# Fitting a nanobody to a loop on a bacterial serine protease

How do you grip a patch of protein that is part charged and part greasy? This site on a bacterial serine protease has a lysine and an arginine on either side of a glycine-proline pair, with phenylalanine, leucine and alanine nearby. A binder has to cover the nonpolar surface without burying a charge that has no partner.

Target sequence: MSRLPPLLLLCLLPFASAAAEADKPSRADLQRVLERHGRSVVHVKGPRNAGPGVFVGSAGQVLTSVTPVGASFTGLNAATVEHDGKTLPARVVMASQDLQVAVLAAPDGAYPAAPVKVLRDGDSLDGRWLVGVLPAKKGQPARPVPARARAAQPPFYDVPLALPAGSPVFDAEGRLVAVVVKKHRRGCRVLPLSAVKVELASVDMP

Starting nanobody: QVQLQESGGGLVQAGGSLRLSCAASGNISSFVWMGWYRQAPGKEREFVAAIFSTGNTDYADSVKGRFTISRDNAKNTVYLQMNSLKPEDTAVYYCASSGRDYWGQGTQVTVSS

Predicted complex (target, then binder):
């Protein structure tokens, strides 16, 4: 009987529906991001400004926006990184006005970091689910929020979630994928880690 | 716990000079940076100048060429030499460090026209 092809097609439809729902972050995915954010986020402070940043790798690399440090301080211990109640000096490895980010090096040691996702050539964040963490405020704890990324002027993406510049941004699998470079009224602009992967790899070998 | 104490404020005529001091109770060479900030009535606090542990300095555009930040590690003191003062320099001046929760109490500078 020729019923096998129709029954096989009906069996495949549930798998396609489950795959579509699996693309959206689950409650467990959001909680995983919240936990990884809480362990890896830092407060970056320069004399002019302060903002969040994030450990990238366990060796003390920190990614943040250019705002706390300024581009003119490359090569200097010009910032501090506060994490878990401890304040550490940080050397400015790179600060780019074009990319709106800075890479810092904390002292040699072991630091909590989330797994990272570096986009390969041809990959895009456009239309992908990302997860940001809204900071704690006035009686409200920090809260993980999913949002879809949209391509902007290369290499940037826009996310409809107003996060502070320097905030980490995760994929649905809880991997660090981007950093916020600019906050605006209805969202933020982000830079994927792939845009600075050379600078991140060179922190231990200045 | 490090404490900061500002001094050297006062009333001065436009075009005049003042030198502010920030004495620290701890070793200032251990700070990544120390800086001066100011707040005029009805305005937000703004950055004035910073000195880094390397000796490098940074200045707000509004004070470049007129103000000089310096330090004396033996005296645990940071200075702000303010020359060619203008009425718009009138503010309470605060010293701060890169350390957590380090702020001075402020010293008033008033520049008369």
């Amino acid at each position: 009987m020729s019923r096998l092809p129709p029954l096989l097609l009906l069996c495949l439809l549930p798998f396609a529906s489950a795959a579509a729902e699996a693309d959206k972050p689950s409650r467990a995915d959001l909680q995983r991001v919240l936990e990884r954010h809480g362990r890896s986020v830092v407060h970056v402070k320069g004399p002019r400004n302060a903002g969040p940043g994030v450990f990238v790798g366990s060796a003390g690399q920190v990614l943040t926006s250019v705002t706390p440090v300024g581009a003119s301080f490359t090569g200097l211990n010009a910032a501090t990184v506060e994490h878990d109640g401890k304040t550490l000096p940080a050397r400015v490895v790179m600060a780019s006005q074009d990319l709106q980010v800075a890479v810092l090096a904390a002292p040699d040691g072991a630091y909590p970091a989330a797994p990272v996702k570096v986009l390969r050539d041809g990959d895009s964040l456009d239309g992908r689910w990302l997860v940001g963490v809204l900071p704690a405020k006035k009686g409200q704890p920090a809260r993980p929020v999913p949002a879809r990324a949209r391509a902007a002027q290369p290499p940037f993406y826009d996310v409809p979630l107003a996060l502070p510049a320097g905030s980490p941004v995760f994929d649905a699998e809880g991997r660090l994928v981007a950093v916020v470079v600019k906050k605006h009224r209805r969202g933020c602009r982000v830079l994927p880690l792939s845009a600075v992967k050379v600078e991140l790899a060179s922190v231990d070998m200045p | 716990q490090v404490q900061l104490q500002e001094s050297g404020g006062g009333l001065v005529q436009a075009g005049g000079s003042l030198r502010l001091s920030c004495a620290a109770s701890g070793n200032i060479s251990s700070f990544v940076w120390m800086g001066w900030y100011r707040q005029a009535p009805g305005k937000e606090r703004e950055f004035v100048a910073a000195i880094f542990s390397t000796g490098n300095t940074d200045y707000a555009d509004s004070v470049k060429g007129r103000f000089t930040i310096s330090r004396d590690n033996a005296k645990n003191t940071v200075y702000l030499q303010m020359n060619s003062l203008k009425p718009e320099d009138t503010a309470v001046y605060y010293c701060a460090s890169s350390g957590r929760d380090y702020w001075g109490q402020g010293t008033q500078v008033t520049v008369s026209s």

Every complex here is a computer model, and every binding outcome is a prediction drawn from one, not a measurement. Numbering runs sequentially along each chain, with no antibody scheme. Changes are always made in the binder, and each mutant is built from and compared with the incumbent, the best design so far.

## The loop around P47 and R48

The first mutant has Y to T at position 59 in CDR2 and S to R at position 98 in CDR3. Y59 hydrogen-bonds through its backbone to the target's R48, while S98 grazes the target's K45 and T80. Swapped in, the pair leaves predicted binding about the same, and the incumbent stays. T59 only brushes R48, and R98 the target's T87. The binder's D101 gains a salt bridge to K45 but nears the target's like-charged E82, and its V32 stops packing against the target's N77. Gains and losses may cancel.

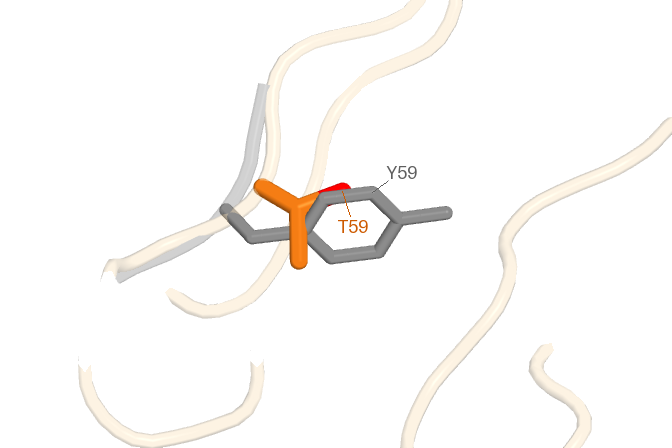
Y to T at position 59, old side chain gray and new one orange, with no target residue (blue in these close-ups) near enough to draw. The close-ups each come from a single predicted structure, whose polar contacts are dashed; the text counts only contacts that most of the models share.

Next come V to P at position 32 and F to R at position 52. V32, in CDR1, rests on the target's N77, A78, T80 and P89, and F52, in CDR2, on its P47, F73 and A78. The result is a large predicted affinity loss, with no reliable docked pose. Proline may distort CDR1, or arginine may be unwelcome on that nonpolar surface.

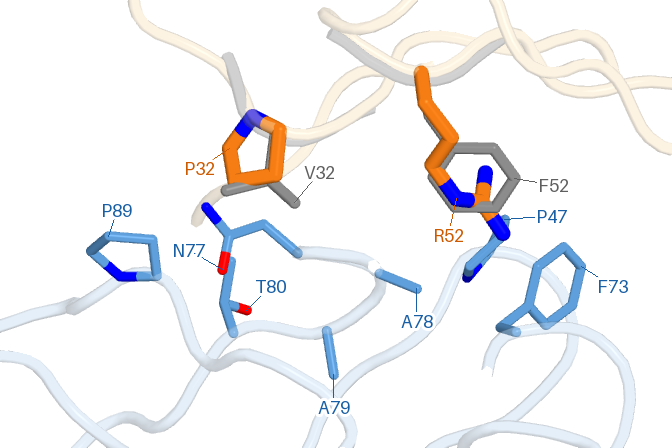
V to P at position 32 and F to R at position 52, overlaid on the earlier pose near target P47, F73 and A78.

Now take D to M at position 58 and Y to L at position 59. D58 forms a salt bridge with the target's R48 and leans on its F73, next to Y59's backbone bond. The incumbent is predicted to be much the better binder. The mutant finds no convincing placement, plausibly because methionine cannot answer arginine's charge.

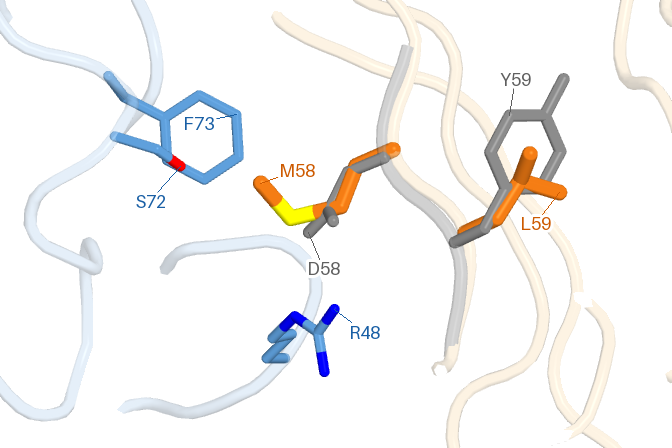
D to M at position 58 and Y to L at position 59, overlaid on the earlier pose by target R48, S72 and F73.

The same two R48 partners then take D to S at position 58 and Y to N at position 59. The model reports severely impaired binding and no trustworthy pose. Both replacements are polar but neutral, suggesting that polarity is no substitute for the carboxylate.

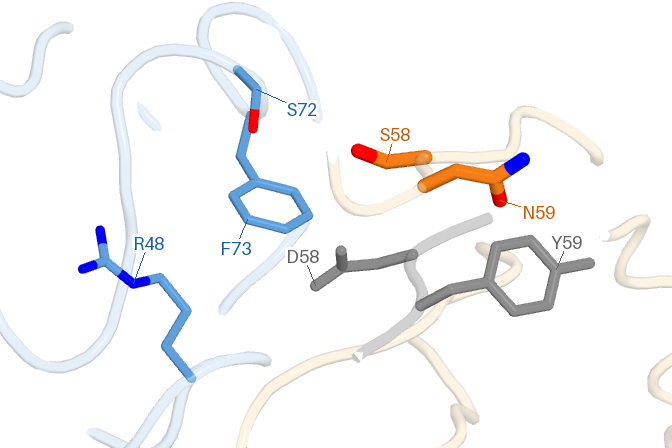
D to S at position 58 and Y to N at position 59, with target R48, S72 and F73.

Elsewhere in CDR2, the binder's A50 sits against the target's P47, and T54 skims the target's L76. With A to L at position 50 and T to D at position 54, predicted binding is greatly weakened and the pose is uncertain. Leucine may crowd the proline, though the added charge could also be responsible.

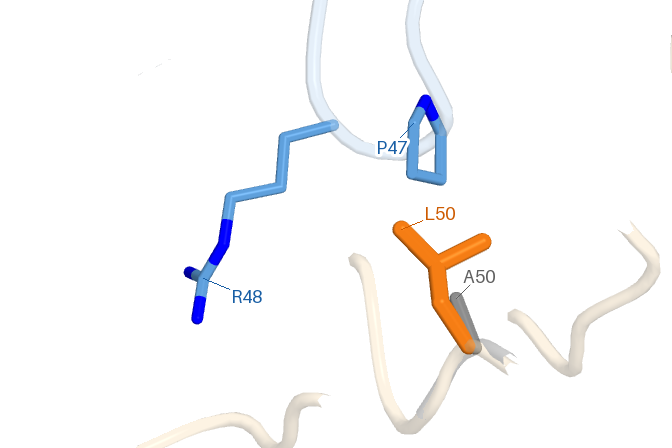
A to L at position 50, overlaid on the earlier pose beside target P47 and R48.

## CDR2 and the K45 flank

Y to H at position 59 and S to V at position 98 revisit the backbone bond to the target's R48 and the light touch on its K45 and T80. Modelled binding deteriorates. H59 keeps the bond, V98 grazes the target's T87, and the binder's D101 again pairs with K45. The binder's V32 again loses the target's N77, which may be part of the cost.

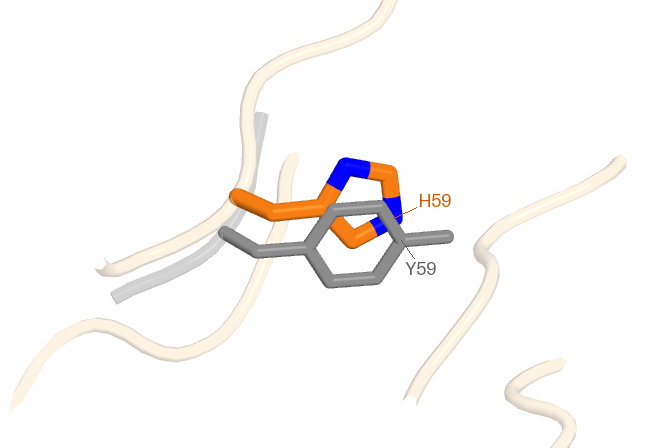
Y to H at position 59, with no target residue close enough to draw.

The next mutant combines Y to Q at position 59, the backbone partner of the target's R48, with G to D at position 99, where glycine hardly touches the target's K45. Together they boost predicted binding, and this becomes the incumbent. Q59 keeps the bond, and D99 merely brushes the target's T87. Their neighbors gain more: the binder's R100 makes a backbone hydrogen bond to K45, and D101 a salt bridge. CDR3 seems to settle against the lysine, this time without costing V32 a contact.

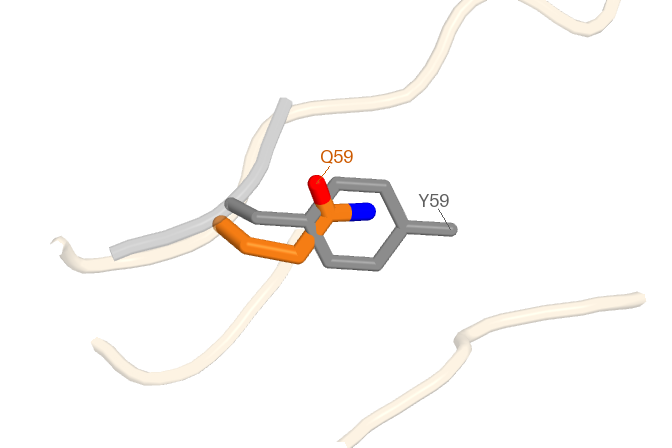
Y to Q at position 59, with no target residue within drawing range.

N to R at position 56 and D to G at position 58 replace the residues that meet the target's L76 and its R48 and F73, respectively. Predicted affinity drops steeply, and no dependable pose emerges. Removing an acid and adding a base near R48 probably makes a poor electrostatic match.

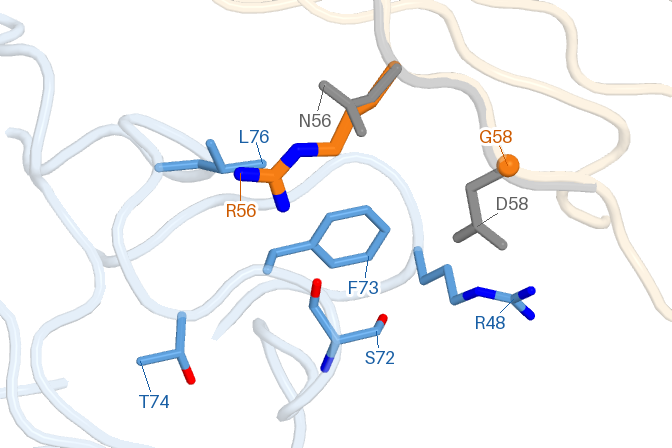
N to R at position 56 and D to G at position 58, overlaid on the earlier pose near target R48, F73 and L76.

Then come W to F at position 33 and Q to T at position 59. W33, in CDR1, lies across the target's K45, G46 and P47, and Q59 holds the backbone bond to R48. The incumbent is predicted to be outperformed, so both changes carry forward. F33 and T59 keep the same partners. The smaller ring may fit more comfortably, but the contacts do not explain the gain.

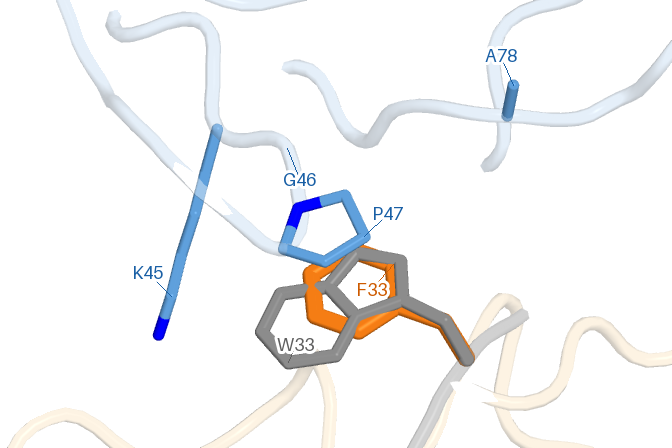
W to F at position 33, with target K45, G46, P47 and A78.

D to N at position 58 and D to E at position 99 are conservative changes, one at the salt bridge to the target's R48, the other at a faint contact with its T87. The model gives far poorer binding and no credible pose. Asparagine has aspartate's shape without its charge. Position 58 never changes alone, but the evidence increasingly points to that charge.

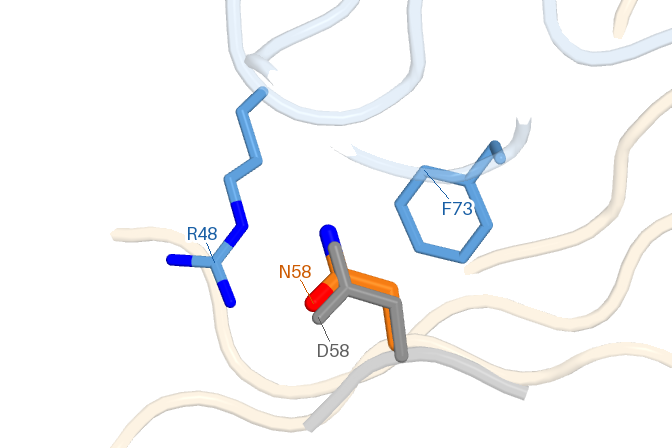
D to N at position 58, overlaid on the earlier pose by target R48 and F73.

N56 rests on the target's L76, and S98 lightly touches its K45 and T80. When N to F at position 56 and S to R at position 98 go in, predicted binding is sharply weakened. F56 still meets L76. R98 hydrogen-bonds to the target's R48 backbone and packs against its N49, and D99 reaches T80, but R100 loses its bond to K45. CDR3 appears displaced. Since R98 was tolerated in the first mutant, its effect may depend on its surroundings, or F56 may be at fault.

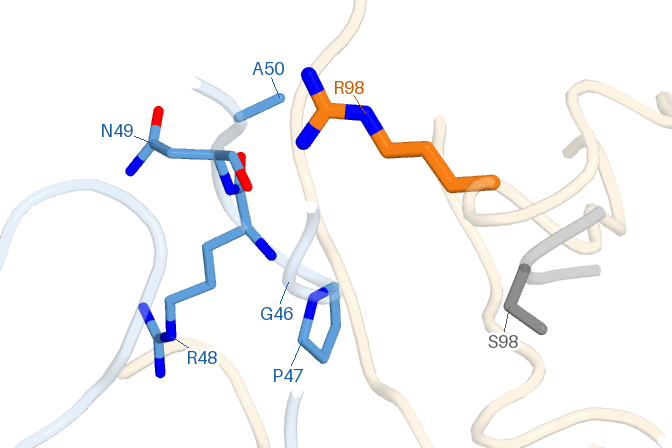
S to R at position 98, with the old binder overlaid on the new pose, near target P47, R48 and N49.

T to S at position 54 trims a residue that skims the target's L76, while R to Q at position 100 replaces a backbone partner of its K45. Computed binding improves, giving a new incumbent. S54 and Q100 preserve those contacts. Shedding a positive charge beside the lysine may help, although neither change is tested alone.

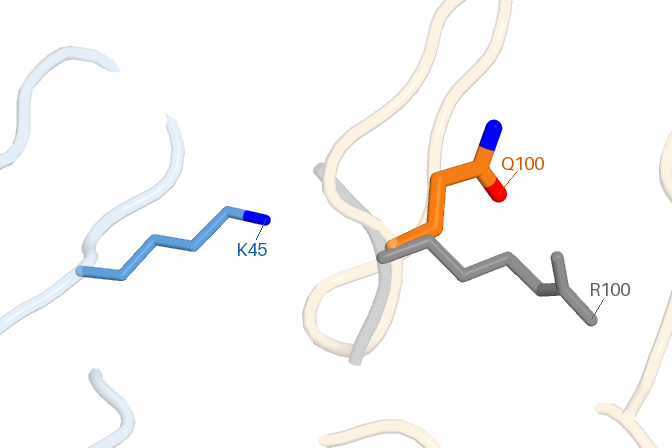
R to Q at position 100, with target K45.

## The aromatic contacts and the rim

F to I at position 33 and N to I at position 56 alter the ring over the target's K45, G46 and P47 and the contact with its L76. The pair badly impairs predicted binding, leaving no well-defined pose. Branched isoleucine may cover this stretch less well than a flat ring, or position 56 may prefer its amide.

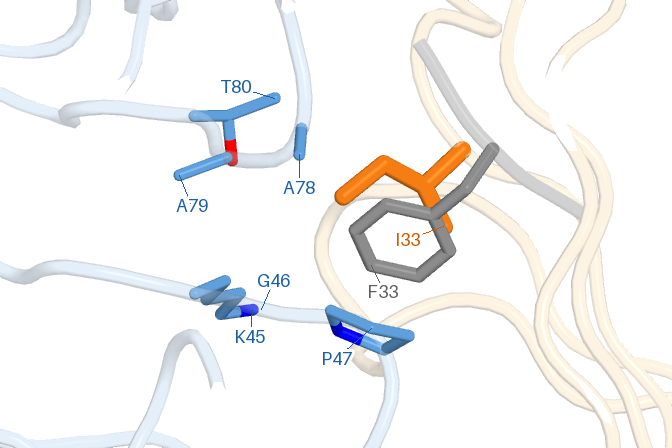
F to I at position 33, with target K45, G46, P47 and A78.

Next are F to Y at position 52 and S to E at position 53. F52 nestles against the target's P47, F73 and A78, and S53 grazes its N77. The outcome is a predicted affinity loss. Y52 retains P47 and A78 but loses F73, and E53 finds no lasting partner. The added hydroxyl may push the ring out of place.

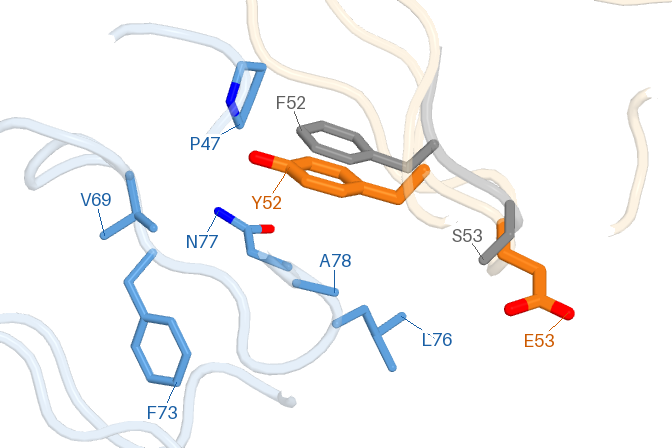
F to Y at position 52 and S to E at position 53, with target P47, F73, N77 and A78.

S to K at position 54 and D to W at position 101 replace a slight touch on the target's L76 and the salt bridge to its K45. The incumbent is expected to remain the better binder. K54 makes no consistent contact, while W101 lies against the target's H43, K45 and A50. That extra packing apparently does not repay the lost charge pair.

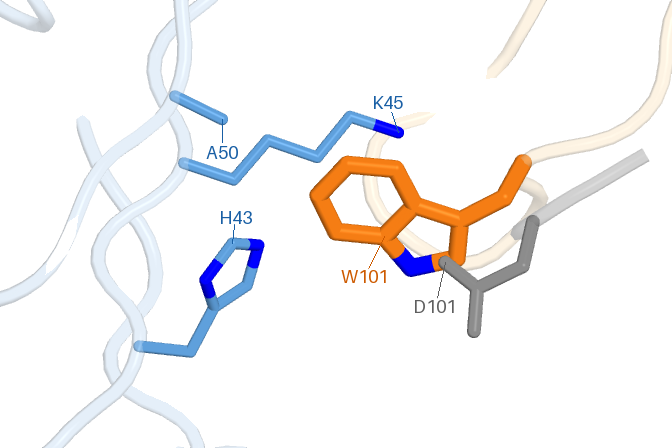
D to W at position 101, with target H43, K45 and A50.

F to Y at position 52 returns, now with S to D at position 98. F52 still covers the target's P47, F73 and A78, and S98 by now has a backbone hydrogen bond to its K45. The model predicts heavily impaired binding, with no secure pose. Tyrosine again accompanies a loss, and a third acid near D99 and D101 may unsettle CDR3.

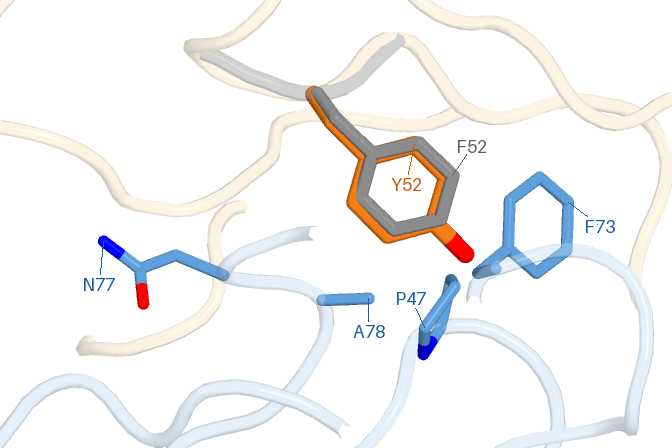
F to Y at position 52, overlaid on the earlier pose near target P47, F73, N77 and A78.

## What this target wants

The best design carries W to F at position 33, T to S at position 54, Y to T at position 59, G to D at position 99 and R to Q at position 100. It is predicted to bind far better than the start, with a confidently modelled interface.

Final nanobody: QVQLQESGGGLVQAGGSLRLSCAASGNISSFVFMGWYRQAPGKEREFVAAIFSSGNTDTADSVKGRFTISRDNAKNTVYLQMNSLKPEDTAVYYCASSDQDYWGQGTQVTVSS

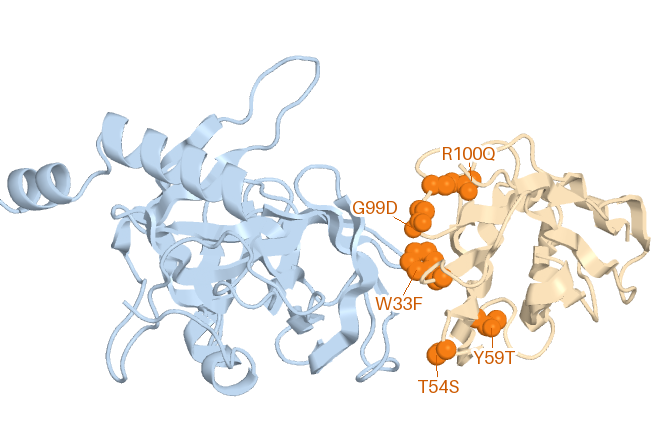
The final complex, target pale blue and binder pale orange, with side chains that differ from the start as orange spheres.

Because the changes come in pairs, single-residue preferences are inferences. The predictions favor an acid for each basic target residue: the binder's D58 for R48 and its D101 for K45. They also favor backbone hydrogen bonds from binder positions 98 and 100 to K45, and from position 59, which accepts several side chains, to R48.

Between those charges, the models favor close packing around the target's P47 by the binder's F33, F52 and small A50, along with framework residues Y37 and F47, which were never varied. At the edges, the binder's V32 covers the target's N77 to T80 and P89, and its N56 meets L76.

On these predictions, avoid neutralizing positions 58 or 101, losing the ring at 33, or making 52 more polar. Be wary of proline at 32, bulk at 50 or 56, and charge at 53 or 54. Small serine remains the favored choice at 98.